Client: What is the target, and where does the nanobody sit?

Consultant: It is a winged helix-turn-helix domain-containing protein from Bacillales, possibly just one domain of it. The site combines its N-terminal loop with neighbouring helices. The binding effects and structures discussed here are predicted, not measured.

Client: The target sequence is: MACMTDTGHLSESAKKLLKSIEKDNLTAQEISKKVGLPLFKVRSSLREMEELDLVVKDGDKFKMAPRAKEYFG

The starting nanobody, numbered sequentially rather than by an antibody scheme, is: DVQLVESGGGLVQAGGSLRLSCAASGFTSIPVIEYWGRQAPGKGREWVSGILVPEGHIAYASSVKGRFTISRDNAKNTLYLQMNNLKPEDTALYYCVKIVLERDPSTGQLRPAKYWGQGTQVTVSS

Computed backbone of the complex, before any changes:
């Protein structure tokens, strides 16, 4: 699991990733640079968080889903 | 043998209340996210309210804040939605969604899985 622990909690790296796109729409590459994670890990986390409805893809950019803002706001 | 069954829908006058339930059975998995959605006739699906289950974070769509309350009974593995001050625009098929971690039998690794029920109809007359 790229974004969750074995207990179903969001990992610390996943929380960092979500924070990075809280205010800005960013590409996976931009996120990788911003949070200091390898691009493949960022892509895996984004895919998983999209399945969780926490992230929305818009073209090649990603943003925090409205419901995620409500969970963490 | 995983099953989600929504109940508690019905016909109610504007201003009234209903309590929806989503009973889960056959789950041996780790809960991650549980939420209610709704779909009005001829419209797309709308997220209503959800819980990040391990963290306990609860969220509501702006259209239902202050009127709806989501809750969960951990022992019964049942999700609830208390709907107060209902309006005709709340008329919809309400469905629950459970996202869990379950073990993939072929690899032994935990993987997310998404389940949903058939829904329960809520009709609010003016």
């Amino acid at each position: 699991m790229a974004c969750m622990t074995d207990t179903g909690h969001l990992s610390e790296s996943a929380k960092k990733l979500l924070k990075s796109i809280e205010k800005d729409n960013l590409t996976a590459q931009e996120i990788s640079k911003k949070v200091g994670l390898p691009l493949f890990k960022v892509r895996s986390s984004l895919r998983e968080m999209e399945e969780l409805d926490l992230v929305v893809k818009d073209g090649d950019k990603f943003k925090m889903a409205p419901r995620a803002k409500e969970y963490f706001g | 043998d995983v099953q989600l069954v929504e109940s508690g829908g019905g016909l109610v006058q504007a201003g009234g209340s209903l309590r929806l339930s989503c009973a889960a059975s056959g789950f041996t998995s780790i809960p991650v996210i549980e939420y209610w959605g709704r779909q009005a006739p001829g419209k797309g699906r709308e997220w209503v309210s959800g819980i990040l289950v391990p963290e306990g974070h609860i969220a509501y769509a702006s259209s239902v804040k202050g009127r709806f309350t989501i809750s969960r009974d951990n022992a019964k593995n049942t999700l609830y939605l208390q709907m107060n001050n209902l309006k005709p625009e709340d008329t919809a098929l309400y469905y629950c969604v459970k996202i869990v971690l379950e073990r993939d039998p072929s690899t032994g690794q935990l993987r997310p899985a998404k389940y949903w029920g058939q829904g329960t109809q809520v009709t609010v007359s003016s």

Each variant mutates the template, the best nanobody so far. Would Y to I at position 35, I to M at 51 and H to I at 57 weaken predicted binding? Y35 hydrogen-bonds to target D53, I51 grazes target Y71, and H57 grazes Y71 and F72.

Consultant: Yes, the variant is predicted to bind more weakly. I57 rests against target Y71 and M51 still grazes it, but I35 only brushes target R67 and Y71. Losing the hydrogen bond to D53 may contribute, though the mutations cannot be separated.

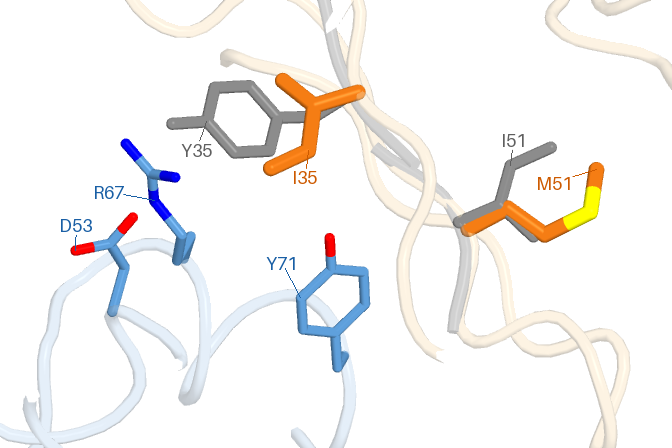
Y to I at 35 and I to M at 51 near target D53, R67 and Y71, with old side chains gray, new ones orange and target residues blue. Each close-up shows one of several predicted models, with close polar atoms joined by dashes; only those that persist from model to model count as bonds in the text.

Client: I30 in CDR1 lies against target T7. I to K at position 30 would impair predicted recognition. True?

Consultant: True, severely. K30 finds no stable partner, and CDR3 trades contact with target D6 for E51 and L52. A long, charged side chain here may disturb how the loops sit.

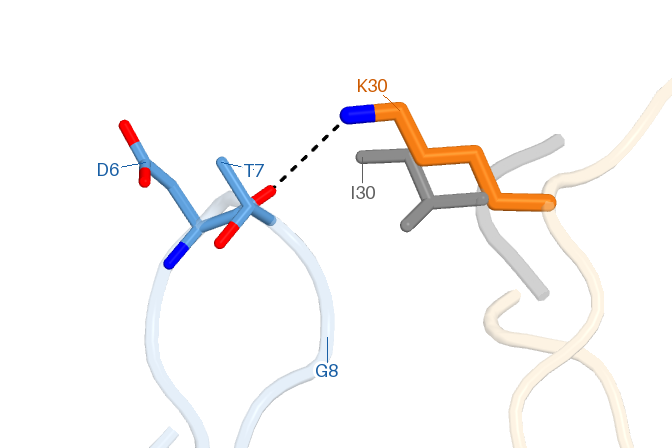
I to K at 30, near target D6, T7 and G8.

Client: Any penalty from L to F at position 101, L to V at 110 and K to S at 114? These CDR3 residues respectively touch target M1 and M4, touch D6, and form a salt bridge with D53.

Consultant: Yes, a large predicted penalty. No reliable binding arrangement emerges, so the cause is uncertain, although serine cannot supply that salt bridge.

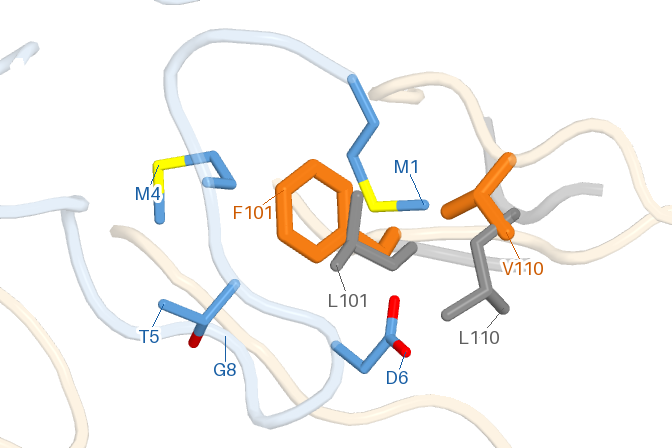
L to F at 101 and L to V at 110, near target M1, M4 and D6.

Client: In CDR2, the nanobody's L52 sits against target Y71 and F72. Does L to F at position 52 make a weaker binder?

Consultant: Yes, much weaker in the prediction. The ring also reaches target M4 and L10, but nanobody E55 loses its hydrogen bond to the L10 backbone. The extra bulk probably displaces the loop.

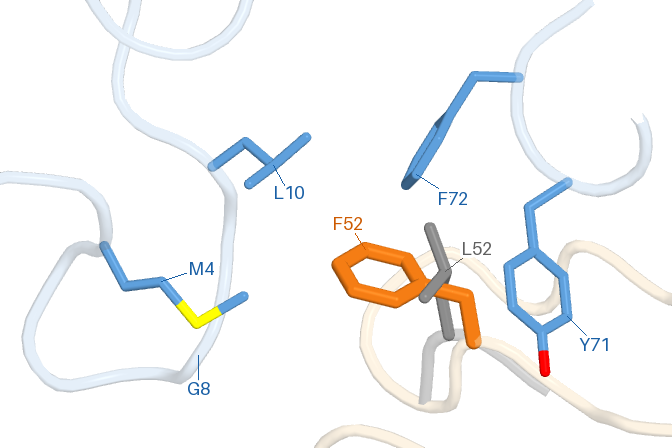
L to F at 52, among target M4, L10, Y71 and F72.

Client: I to S at position 30, P to K at 54 and H to R at 57 would impair recognition. True? I30 touches target T7, P54 lies on G8 and H9, and H57 grazes Y71 and F72.

Consultant: Not true; predicted recognition improves, and this becomes the template. S30 has no steady contact, and K54 still covers target G8 and H9. R57 lies against target F72 and hydrogen-bonds to the Y71 backbone, while nanobody E55 gains a salt bridge with target K15. A better anchored CDR2 is plausible, but no single mutation earns the credit.

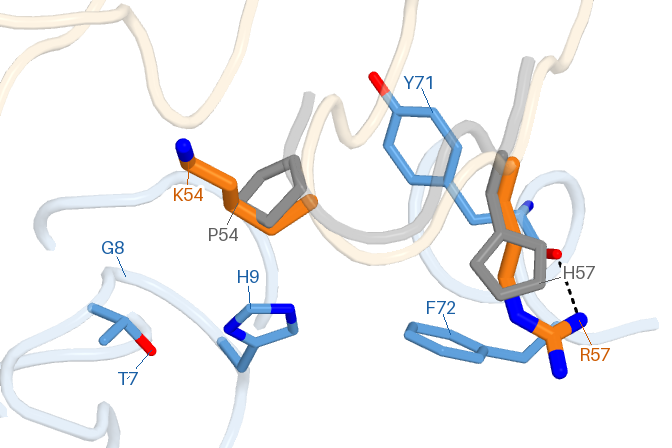
P to K at 54 and H to R at 57, near target G8, H9, Y71 and F72.

Client: P112 in CDR3 now touches target M1, E51 and L52. Any penalty from P to T at position 112?

Consultant: None; it is a predicted bonus, and is carried forward. T112 keeps target M1 and L52, and nanobody L101 gains contact with target D6. Removing proline's backbone constraint may let CDR3 settle better.

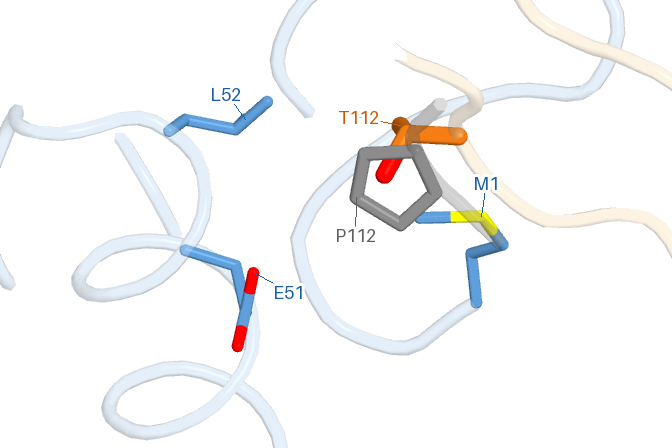
P to T at 112, beside target M1, E51 and L52.

Client: I51 in CDR2 only brushes target Y71. Would I to G at position 51 weaken binding?

Consultant: Yes, greatly, by prediction. Glycine still brushes Y71, while nanobody L101 loses target D6. The contacts explain little; isoleucine probably supports the nanobody's own fold.

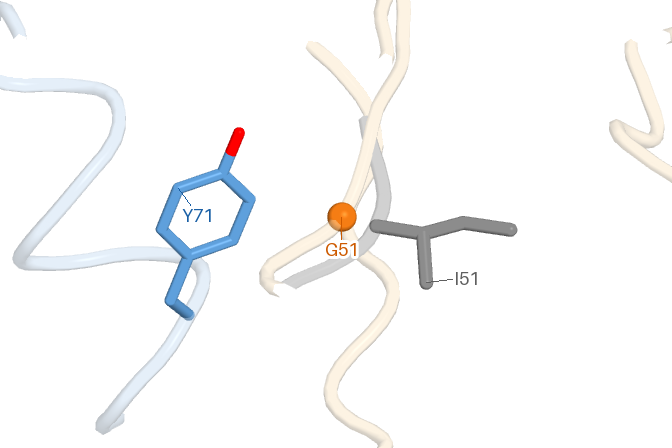
I to G at 51, near target Y71.

Client: Nanobody L52 contacts target Y71 and F72, and L101 contacts M1 and D6. L to F at position 52 with L to I at 101 would impair recognition. True?

Consultant: True, predicted recognition falls sharply, with no trustworthy arrangement to inspect. Phenylalanine at 52 is already costly alone, so I101 cannot be judged.

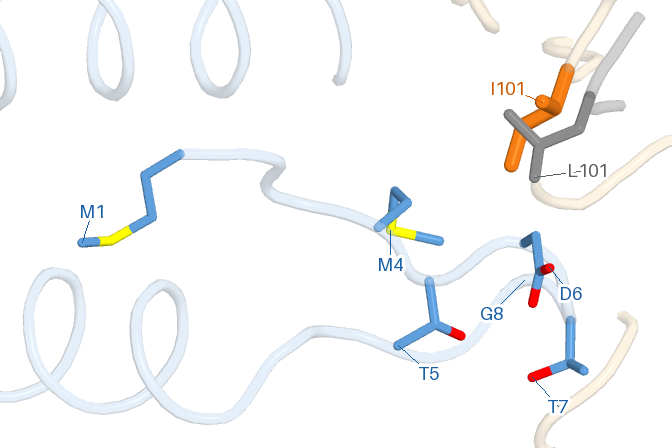
L to I at 101, near target M1, M4 and D6.

Client: Any penalty from S to R at position 30, K to P at 54 and E to T at 55? S30 grazes target T7, K54 covers G8 and H9, and E55 engages L10 and K15.

Consultant: Yes, a heavy one is predicted. R30 hydrogen-bonds to the target's D6 backbone and P54 keeps G8 and H9, but T55 merely brushes H9. Nanobody R57 also loses its hold on target Y71 and F72. Threonine is short and uncharged, so losing glutamate's anchoring is one likely contributor.

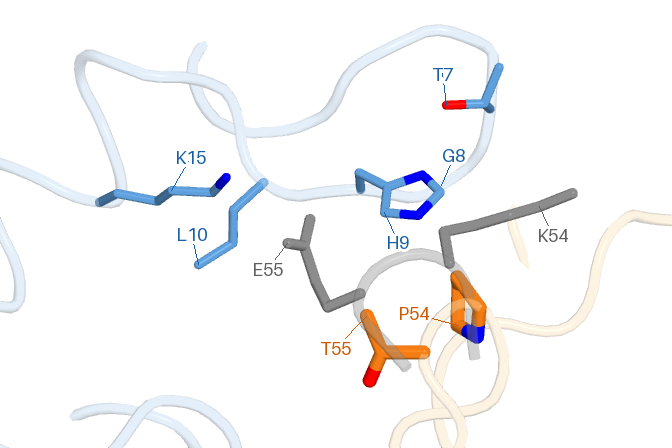
K to P at 54 and E to T at 55, near target G8, H9, L10 and K15.

Client: Nanobody I33 rests on target L52, and L110 on M1 and D6. Do I to G at position 33 and L to Q at 110 weaken binding?

Consultant: Yes, the modelled binder is far weaker. G33 has no lasting contact, and Q110 only skims target M1 and D6. Both mutations remove hydrophobic surface, which probably loosens the fit.

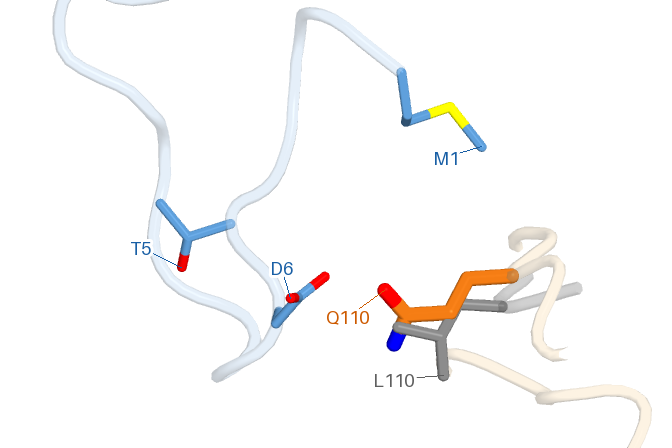
L to Q at 110, near target M1, T5 and D6.

Client: A59 in CDR2 presses on target E70 and Y71, and I99 in CDR3 on target L52. A to G at position 59 with I to V at 99 would impair recognition. True?

Consultant: Not true; predicted recognition improves, giving a new template. Both smaller residues only graze their partners. Framework W47 gains a hydrogen bond to target Y71, while nanobody R57 loses its bond to that residue's backbone. Trimming may let Y71 settle against W47, though neither mutation is isolated.

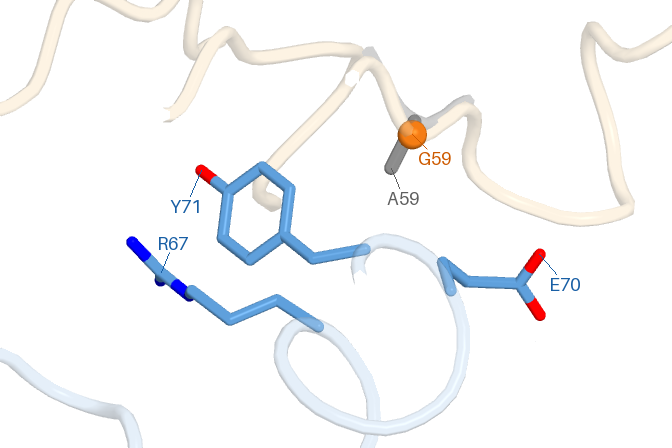
A to G at 59, beside target R67, E70 and Y71.

Client: Any penalty from E to T at position 55, G to A at 59 and T to P at 112? E55 holds target L10 and K15, G59 grazes E70 and Y71, and T112 touches M1 and L52.

Consultant: Yes, a large computed penalty. T55 contacts target H9 instead, and P112 loses target M1. A59 presses on target E70 and Y71, while nanobody W47 loses both. The methyl may crowd W47 out, but all three mutations could contribute.

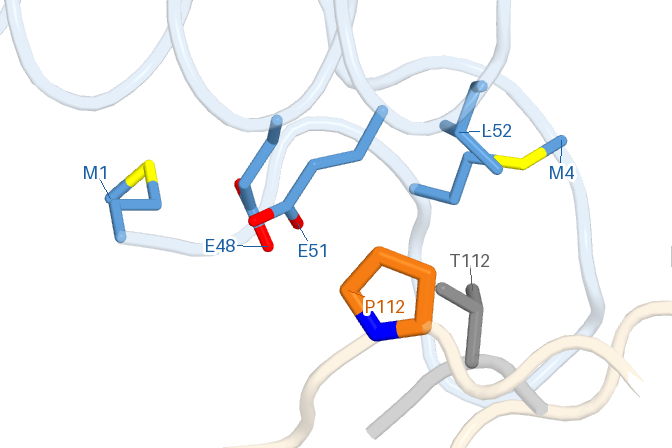
T to P at 112, near target M1, E51 and L52.

Client: G50 in CDR2 skims target Y71, and K114 pairs with target D53. Would G to A at position 50 and K to R at 114 weaken binding?

Consultant: Yes, substantially, in the prediction. R114 keeps the salt bridge and adds a hydrogen bond to the target's E51 backbone. A50 meets target R67 and Y71, while nanobody W47 loses Y71. I suspect crowding at 50, though arginine is not cleared.

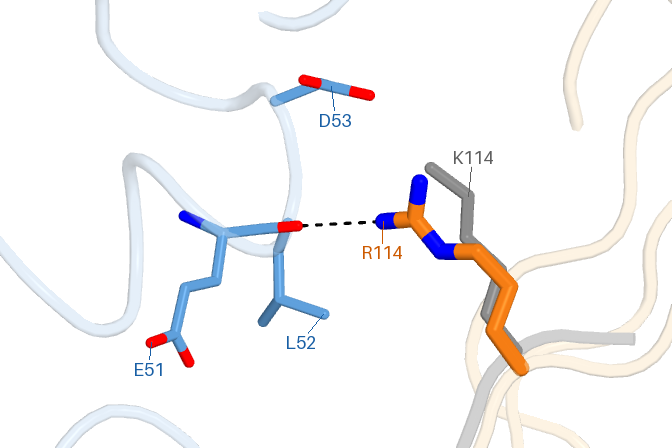
K to R at 114, beside target E51, L52 and D53.

Client: Nanobody K54 lies over target G8 and H9. K to S at position 54 would impair recognition. True?

Consultant: True, predicted recognition declines. S54 makes hydrogen bonds with target G8 and H9, yet nanobody W47 loses its bond to target Y71. The shorter residue may draw the nanobody into a less favourable position.

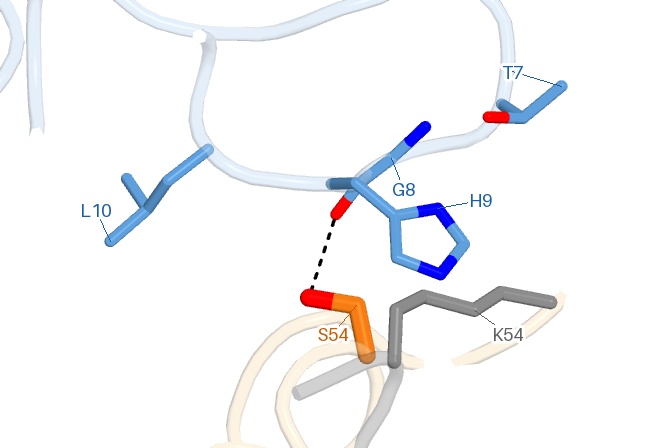
K to S at 54, beside target G8, H9 and L10.

Client: Any penalty from G to I at position 50, where glycine just brushes target Y71?

Consultant: Yes, a steep predicted penalty, and no dependable arrangement. Together with the alanine variant, this suggests there is little room for a side chain here.

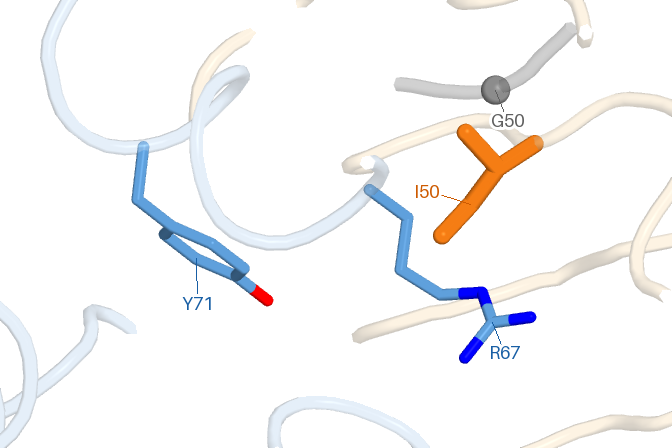
G to I at 50, near target R67 and Y71.

Client: Would L to I at position 52, where leucine meets target Y71 and F72, weaken binding?

Consultant: Not weaker, just about equivalent in the prediction, so the template stays. Isoleucine keeps both aromatic contacts, probably because it matches leucine in size and hydrophobicity.

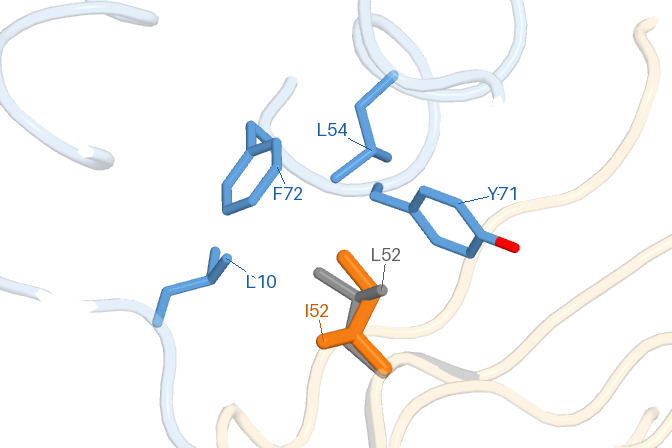
L to I at 52, near target L10, Y71 and F72.

Client: Which design is best overall?

Consultant: The current template, carrying S30, K54, R57, G59, V99 and T112. It is predicted to bind far better than the start, with a confidently modelled interface: DVQLVESGGGLVQAGGSLRLSCAASGFTSSPVIEYWGRQAPGKGREWVSGILVKEGRIGYASSVKGRFTISRDNAKNTLYLQMNNLKPEDTALYYCVKVVLERDPSTGQLRTAKYWGQGTQVTVSS

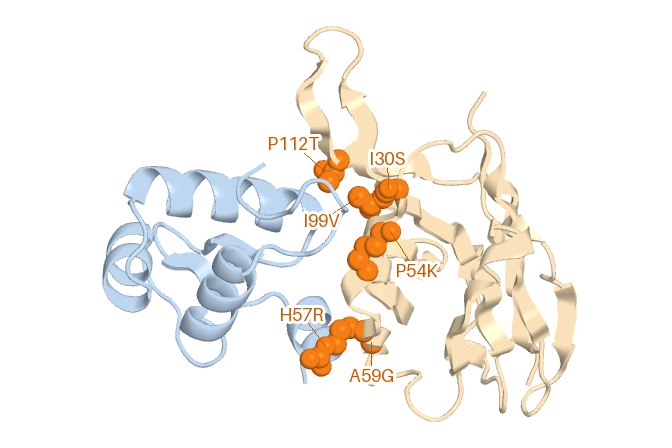
The final complex, with the target pale blue, the nanobody pale orange and side chains that differ from the start as orange spheres.

Client: What does this target want from a binder?

Consultant: Around target Y71 and F72, the predictions favor nanobody W47, R57 and a medium aliphatic residue at 52, with glycines at 50 and 59 apparently leaving room. Along the target's N-terminal loop, they favor lysine at 54, threonine at 112 and hydrophobic residues at 32, 101 and 110, while nanobody I33 covers target L52. Nanobody E55, K65 and K114 pair with target K15, E70 and D53, respectively. Some of these preferences rest only on contacts or combined mutations.

The predictions disfavor phenylalanine at 52, added bulk at 50, glycine at 51, lysine at 30 and serine at 54, and both variants replacing E55 fare badly. Extra contacts at one position do not ensure stronger predicted binding when others are lost.